# Minibinder variants against an actinomycete flavoprotein

A phenylalanine lies between two binder helices at this site on a flavoprotein domain-containing protein from Actinomycetes, with two tryptophans further along the same target helix. Every structure here is a computer model, and every binding outcome is predicted from those models, not measured.

Target: MTESDPSTYSIEGLADRRIVVMATGALGASFLHSWLGWLSSTSPSTDVRVVLTPSALQFVGLGTIRGFGYEPLIDNWSDNEQRPVHVELGQWADGYLVHPATMHFVSRLSAGLCDSPAMLAIQGSLAPVVVAASAPPGFTRTPVWQQHCTALALRTNVQLLPPMKGFSVSDPALEGLPPVLFPAAAQALSGALVSGVTTKAESA

Starting 75-residue binder: SELQMQIDRFEESFERAMEVIKERGVSESLIEEIEFNLRDFREYLQYYLDLDEEERKRVEEFFDKMERRLEEARR

This is the structural model for those sequences.
Amino acid sequence: MTESDPSTYSIEGLADRRIVVMATGALGASFLHSWLGWLSSTSPSTDVRVVLTPSALQFVGLGTIRGFGYEPLIDNWSDNEQRPVHVELGQWADGYLVHPATMHFVSRLSAGLCDSPAMLAIQGSLAPVVVAASAPPGFTRTPVWQQHCTALALRTNVQLLPPMKGFSVSDPALEGLPPVLFPAAAQALSGALVSGVTTKAESA
Amino acid sequence: SELQMQIDRFEESFERAMEVIKERGVSESLIEEIEFNLRDFREYLQYYLDLDEEERKRVEEFFDKMERRLEEARR
Repeated sequence: MTESDPSTYSIEGLADRRIVVMATGALGASFLHSWLGWLSSTSPSTDVRVVLTPSALQFVGLGTIRGFGYEPLIDNWSDNEQRPVHVELGQWADGYLVHPATMHFVSRLSAGLCDSPAMLAIQGSLAPVVVAASAPPGFTRTPVWQQHCTALALRTNVQLLPPMKGFSVSDPALEGLPPVLFPAAAQALSGALVSGVTTKAESA
Repeated sequence: SELQMQIDRFEESFERAMEVIKERGVSESLIEEIEFNLRDFREYLQYYLDLDEEERKRVEEFFDKMERRLEEARR
């Protein structure tokens, strides 16, 4: 039913919203500024703040992100000691898009850890959170993955998007698969914001 | 121009991704991830920007070049 053609992605739910776009340390982070360009062109009224884990810095160039007009927040306490950035993010954000999300990130989220400013903001938020998982080979067939899925399913504001799967006969089926593409994750957040807006105002 | 900015951004993403796989080791799943991003971004530029014939040809030449470099890395 749904197609993976980026020309059909609908993100109108992001219009005029405040979105935290967060990348963690996986290859997909290298494409962050390209997809931020797509996002700004496709939904120019979306207000975006970029958050990068320290490990994401191995994959994304800060100069390029800054040249695109963002001042990314580096997600550790030591770079943010003089500001309550977790409060600032939590009060500001209408939604969170984590792309890519490593298994390290997914495990911290599922366990309720609050060990970084963005994690504390996300864990304390009722706003929609879309998590585009990037996993090492074979990980999604493990009991640990199932445990994360089960734990996160209890969090009605969190969508864990599993890595894409291939059916290639050359069979890297045991290979790690990439996260869903950024526009697909953005579409998922758009849909959640449309639903969350109508119910969020009444559930508080 | 808007097109040139989008091409430059993607070229930088591609170059960084290629550096990462060189440092970490080439695997089929990493190559496939780069390939999926190439295809989707190419489609975005070709179908959602109002390109003239010269601009369309430039996009095709750029992405054909990136695909050739990716295939060379696969070897």

Binder helices 1 and 2 meet around target F31, while helix 3 stays off the interface. Residues belong to the binder unless labelled as the target's. Each variant is built on, and compared with, the current lead.

1. E32→R/R39→K/E43→L/R69→E outperforms the starting design in silico. On helix 2, E43 sits close to target D5, a like charge; leucine removes that clash and rests against target P6. R32 reaches target F167, where glutamate makes no lasting contact. Positions 39 and 69 stay clear of the target. Charge relief and added packing are both plausible causes, and all four swaps carry forward.

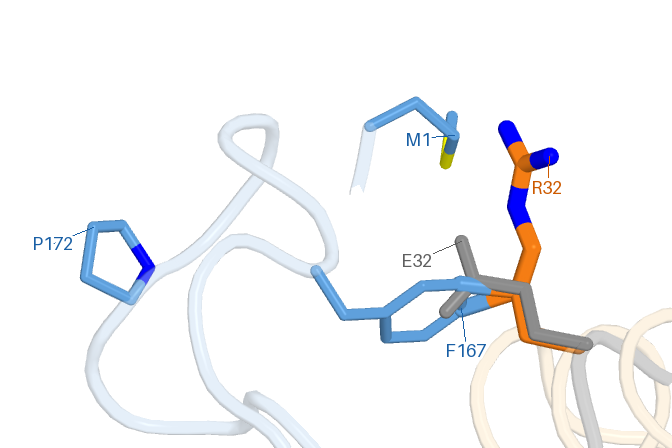
E32→R near target M1, F167 and P172, with the old side chain gray, the new one orange and target residues blue. The close-ups each come from a single predicted structure, whose polar contacts are dashed; only those that persist from model to model count as bonds in the text.

2. With E2→I/V20→L/R24→Q/E33→A, predicted affinity falls sharply. The variant cannot be placed reliably, so only the lead's contacts offer clues. V20 fits against target L27 and F59, and E2 and R24 hydrogen-bond to target S41 and Q58. E33 lies against target L27 and P178 and bonds to the target G28 backbone, which alanine's side chain cannot do.

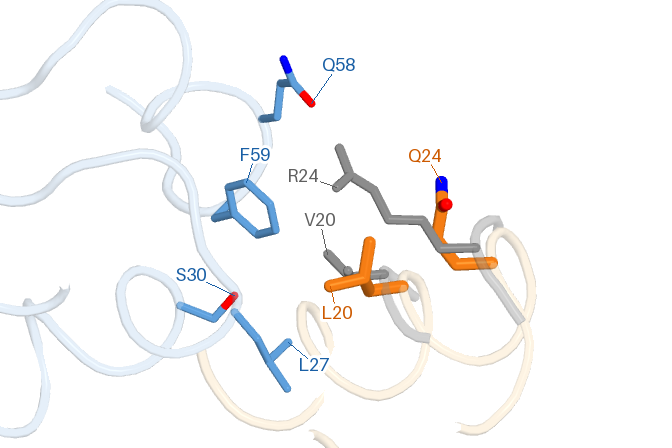
V20→L/R24→Q laid onto the lead's pose, beside target L27, S30, Q58 and F59.

3. E2→A/F10→N/E12→R/Y44→F is far inferior by the score, and its binding mode is unresolved. F10 on helix 1 covers target F31, a job poorly suited to small, polar asparagine. The swaps at 2 and 44 remove the groups that bond to target S41, while E12 only grazes the target. No single swap can be blamed.

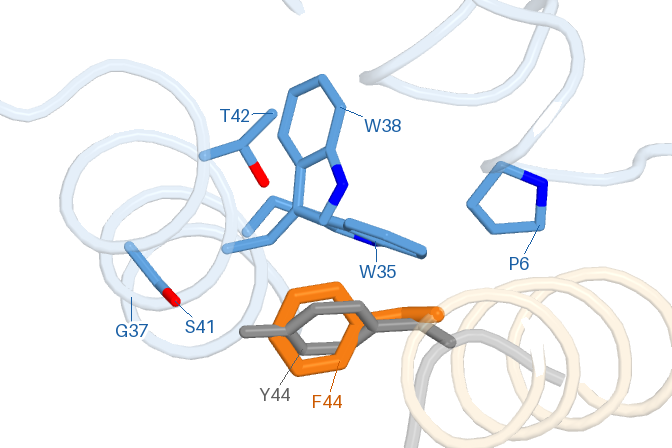
Y44→F laid onto the lead's pose, near target P6, W38 and S41.

4. R9→E/R16→M/R24→D underperforms heavily in silico, with no dependable docking. In the lead, R9 lies along target H33, G37 and F68, while R16 and R24 flank target F59 and hydrogen-bond to target Q58. Replacing these helix 1 arginines sacrifices reach and makes an already acidic binder more negative; either could matter.

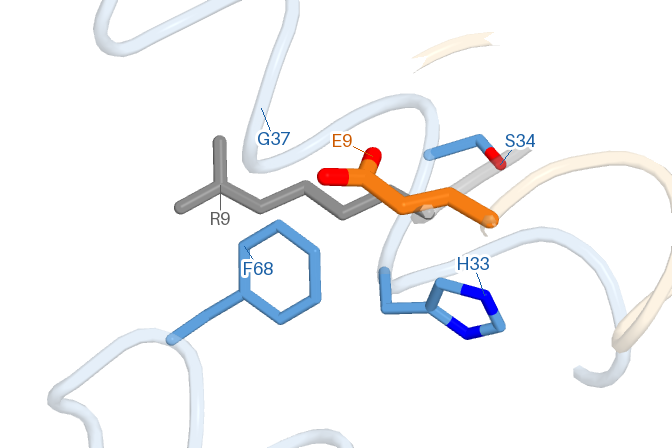
R9→E with target H33, S34, G37 and F68.

5. Predicted affinity falls steeply for Q6→T/S29→F/L49→Q. The shorter T6 loses glutamine's hydrogen bond to the target G37 backbone. F29 trades target G176 for target P137 and L177, and position 49 makes no contact either way. Elsewhere E12 gains a bond to target H33, but S13, F36 and D40 let go of target S34, L181 and W35, respectively. The bulky ring may disturb how the helices sit.

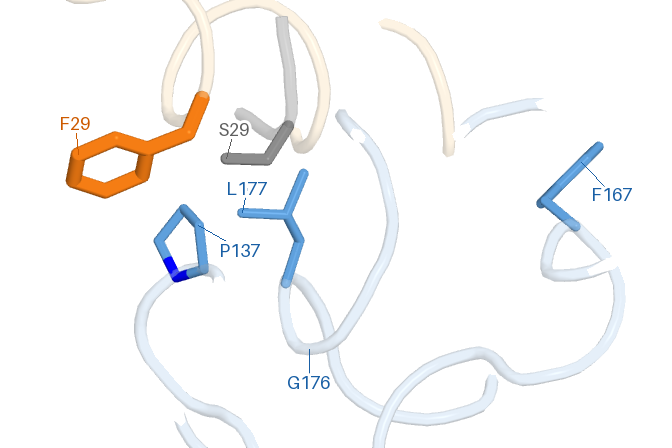
S29→F among target P137, F167, G176 and L177.

6. E2→P/E28→Q/L30→F/F41→I is much inferior by the score. P2 gives up the bond to target S41, Q28 brushes target L174, and F30 keeps leucine's contact with target L27. On helix 2, F41 lies against target S34 and W35, whereas isoleucine meets target F31 and W35. A branched side chain may fill this space less well than a flat ring, though the contacts do not settle the cause.

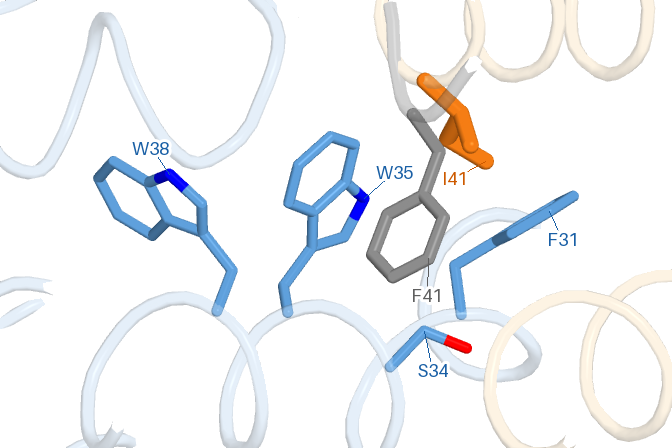
F41→I beside target F31, S34, W35 and W38.

7. E2→R/E12→F/I34→M/F36→I underperforms by a wide margin in silico, and no trustworthy complex emerges. In the lead, I34 sits centrally against target L27 and F31, and F36 spans target M164, F167, P178 and L181. Both replacements remain hydrophobic, so shape may be at issue, but the loss of E2's hydrogen bond and the new ring at 12 confound that reading.

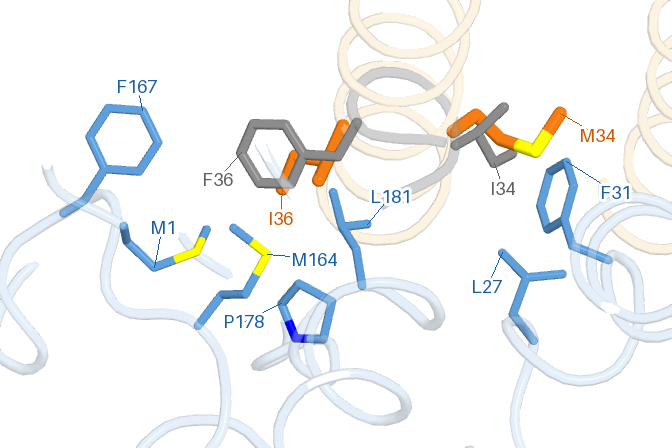
F36→I/I34→M with target L27, F31, M164, F167, P178 and L181.

8. For R9→I/D40→A/Y44→F, predicted affinity rises. I9 offers a compact nonpolar surface to target H33, S34 and F68. A40 keeps aspartate's neighbours, target P6, W35 and L181, and adds target S4, probably sparing the cost of burying a charge. F44 loses the bond to target S41 but keeps target W38 and gains target P6, so Y44→F alone is unlikely to explain variant 3. L43 now meets target D5, and R32 leaves target F167. All three swaps enter the current lead.

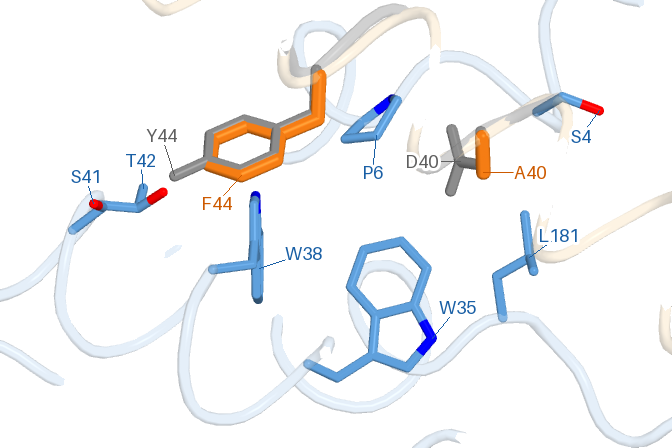
D40→A/Y44→F among target S4, P6, W35, W38, S41 and L181.

9. E12→T/A40→V/F44→N is far inferior by the score, leaving the binder's placement uncertain. E12 hydrogen-bonds to target T64 in the lead, and threonine may be too short to do so. Valine adds branching to the snug space at 40, and asparagine removes the ring lying against target P6 and W38.

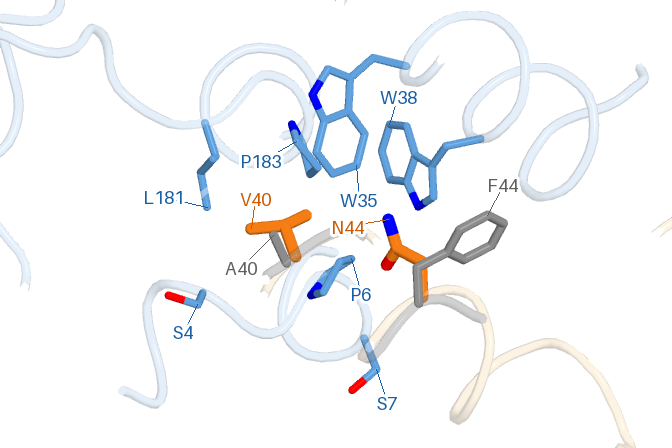
A40→V/F44→N laid onto the lead's pose, near target P6, W35, W38 and L181.

10. V20→I/L30→M/F36→L/Q46→L roughly matches the current lead in silico. I20 preserves packing with target L27 and F59, and M30 with target L27. L36 keeps target M164 but loses target F167 and P178, while position 46 stays out of contact. New contacts from I21 to target L27 and R24 to target F59 may compensate. The swaps are not retained.

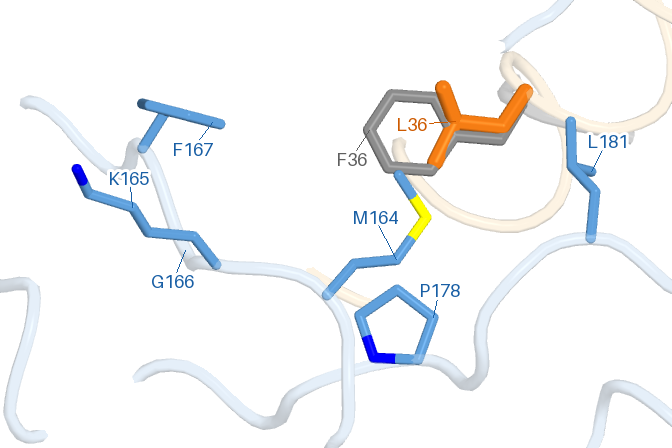
F36→L near target M164, F167, P178 and L181.

11. Predicted affinity holds about level with E2→K/F36→L/L43→K/Y48→W. K2 and W48, the latter in a loop, both lose their bonds to target S41, which suggests these are dispensable. L36 again retains only target M164. K43 rests on target P6 instead of target D5, and A40 slips off target P6. The current lead stands.

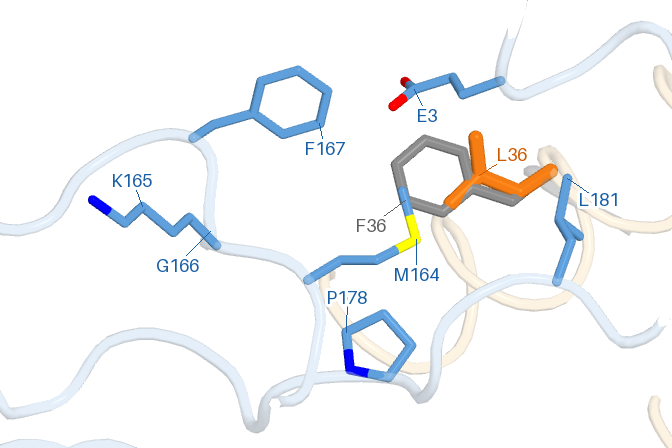
F36→L with target E3, M164, F167, P178 and L181.

12. E2→K/S29→G/F36→Q is about equal to the current lead by the score. K2 again leaves the target, and G29 skims target E175 and G176 where serine meets target L177. Even polar glutamine at 36 keeps contact with target M164, so an aromatic ring appears optional here. Nothing carries forward.

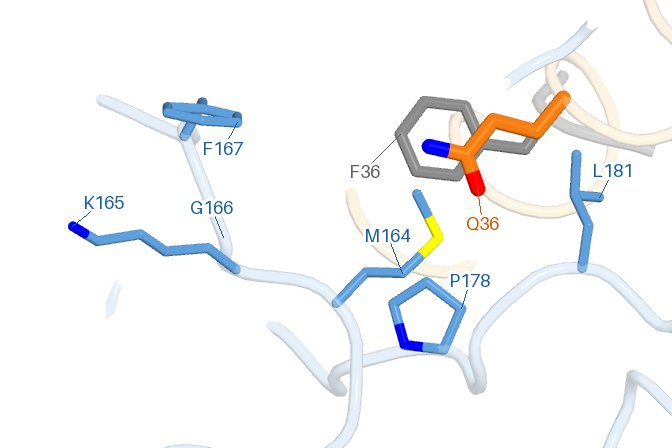
F36→Q near target M164, F167, P178 and L181.

13. I9→V/A40→L/F41→W underperforms badly in silico, with no reliable bound arrangement. Valine trims the side chain facing target H33, S34 and F68. The other swaps enlarge adjacent residues that both touch target W35, and crowding there is a reasonable guess.

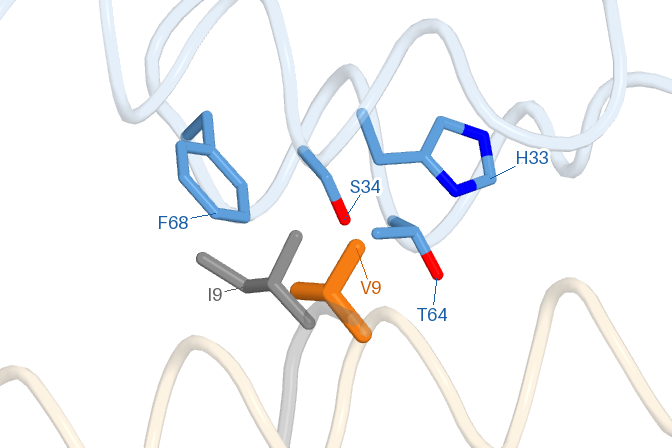
I9→V beside target H33, S34, T64 and F68.

14. R32→E/A40→Q/Y48→L brings a large fall in predicted affinity. E32 loses arginine's contact with target L174. L48 gives up target S41 and merely skirts target W38. Q40 keeps only target L181, losing target S4, P6 and W35, which fits the idea that this space prefers a small residue.

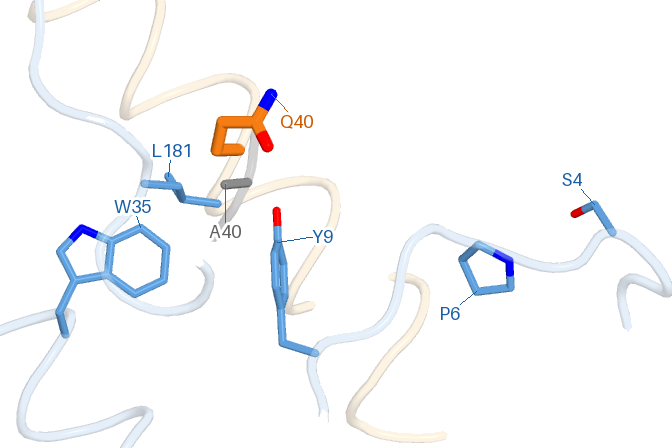
A40→Q among target S4, P6, Y9, W35 and L181.

15. By the score, R16→H/R32→Q/F44→A is greatly inferior. The binder shifts on the target. H16 makes only glancing contacts where arginine lies against target V60 and G61, though Q32 still meets target L174. A44 touches target P6 and W35 but no longer W38. Q6, S13 and A40 also lose contacts, so removing bulk at 16 or 44 may unseat both helices.

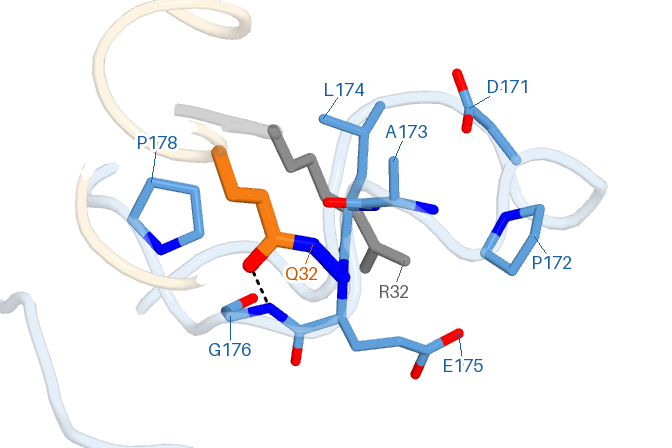
R32→Q beside the target loop containing D171, L174 and P178.

16. Predicted affinity falls a long way with E28→D/L30→F/E33→A/K39→L, and the model finds no convincing placement. In the lead, E28 touches target L174, L30 touches target L27, and K39 has no lasting partner. Alanine again removes E33's bond to the target G28 backbone. L30→F and E33→A each recur from earlier large losses, though neither is tested alone.

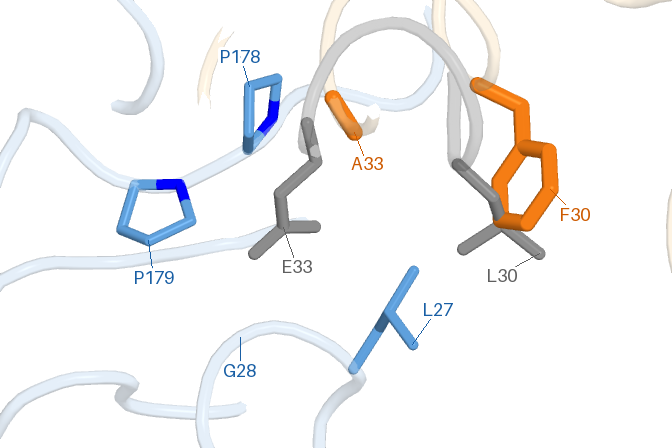
E33→A/L30→F with target L27, G28, P178 and P179.

Variant 8 is the best overall. It outperforms the start in silico, has a confidently modelled interface, and carries R9→I/E32→R/R39→K/D40→A/E43→L/Y44→F/R69→E.

Final binder: SELQMQIDIFEESFERAMEVIKERGVSESLIREIEFNLKAFRLFLQYYLDLDEEERKRVEEFFDKMERELEEARR

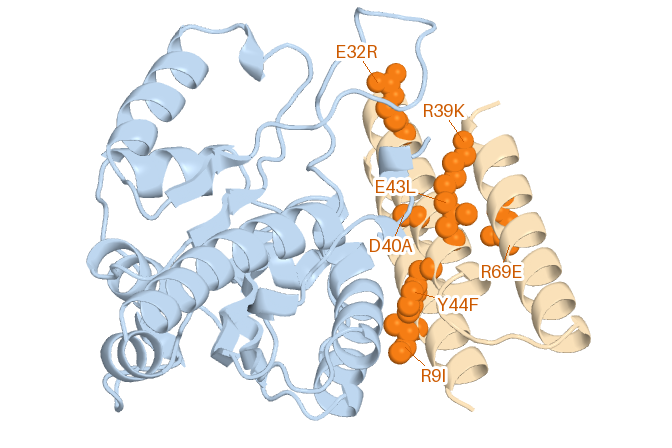
The final complex, with the target pale blue, the binder pale orange and side chains that differ from the start as orange spheres.

Because swaps come in groups, preferences at single positions remain inferences. The predictions favor a hydrophobic center: F10, A17 and I34 around target F31, with medium-sized aliphatic residues at 20 and 30 against target L27. They favor isoleucine at 9 facing target H33 and F68, alanine at 40 and phenylalanine at 41 against target W35, and an aromatic ring at 44 against target W38.

Polar support comes from Q6, S13, R24, E33 and N37, which hydrogen-bond to target G37, S34, Q58, G28 and W35, respectively; the long arginine at 16 also looks worth keeping. Positions 2, 36 and 48 appear more forgiving. The predictions argue against an acid at 43 near target D5, anything larger than alanine at 40, bulky rings at 29 or 30, and stripping the side chains at 33 or 44.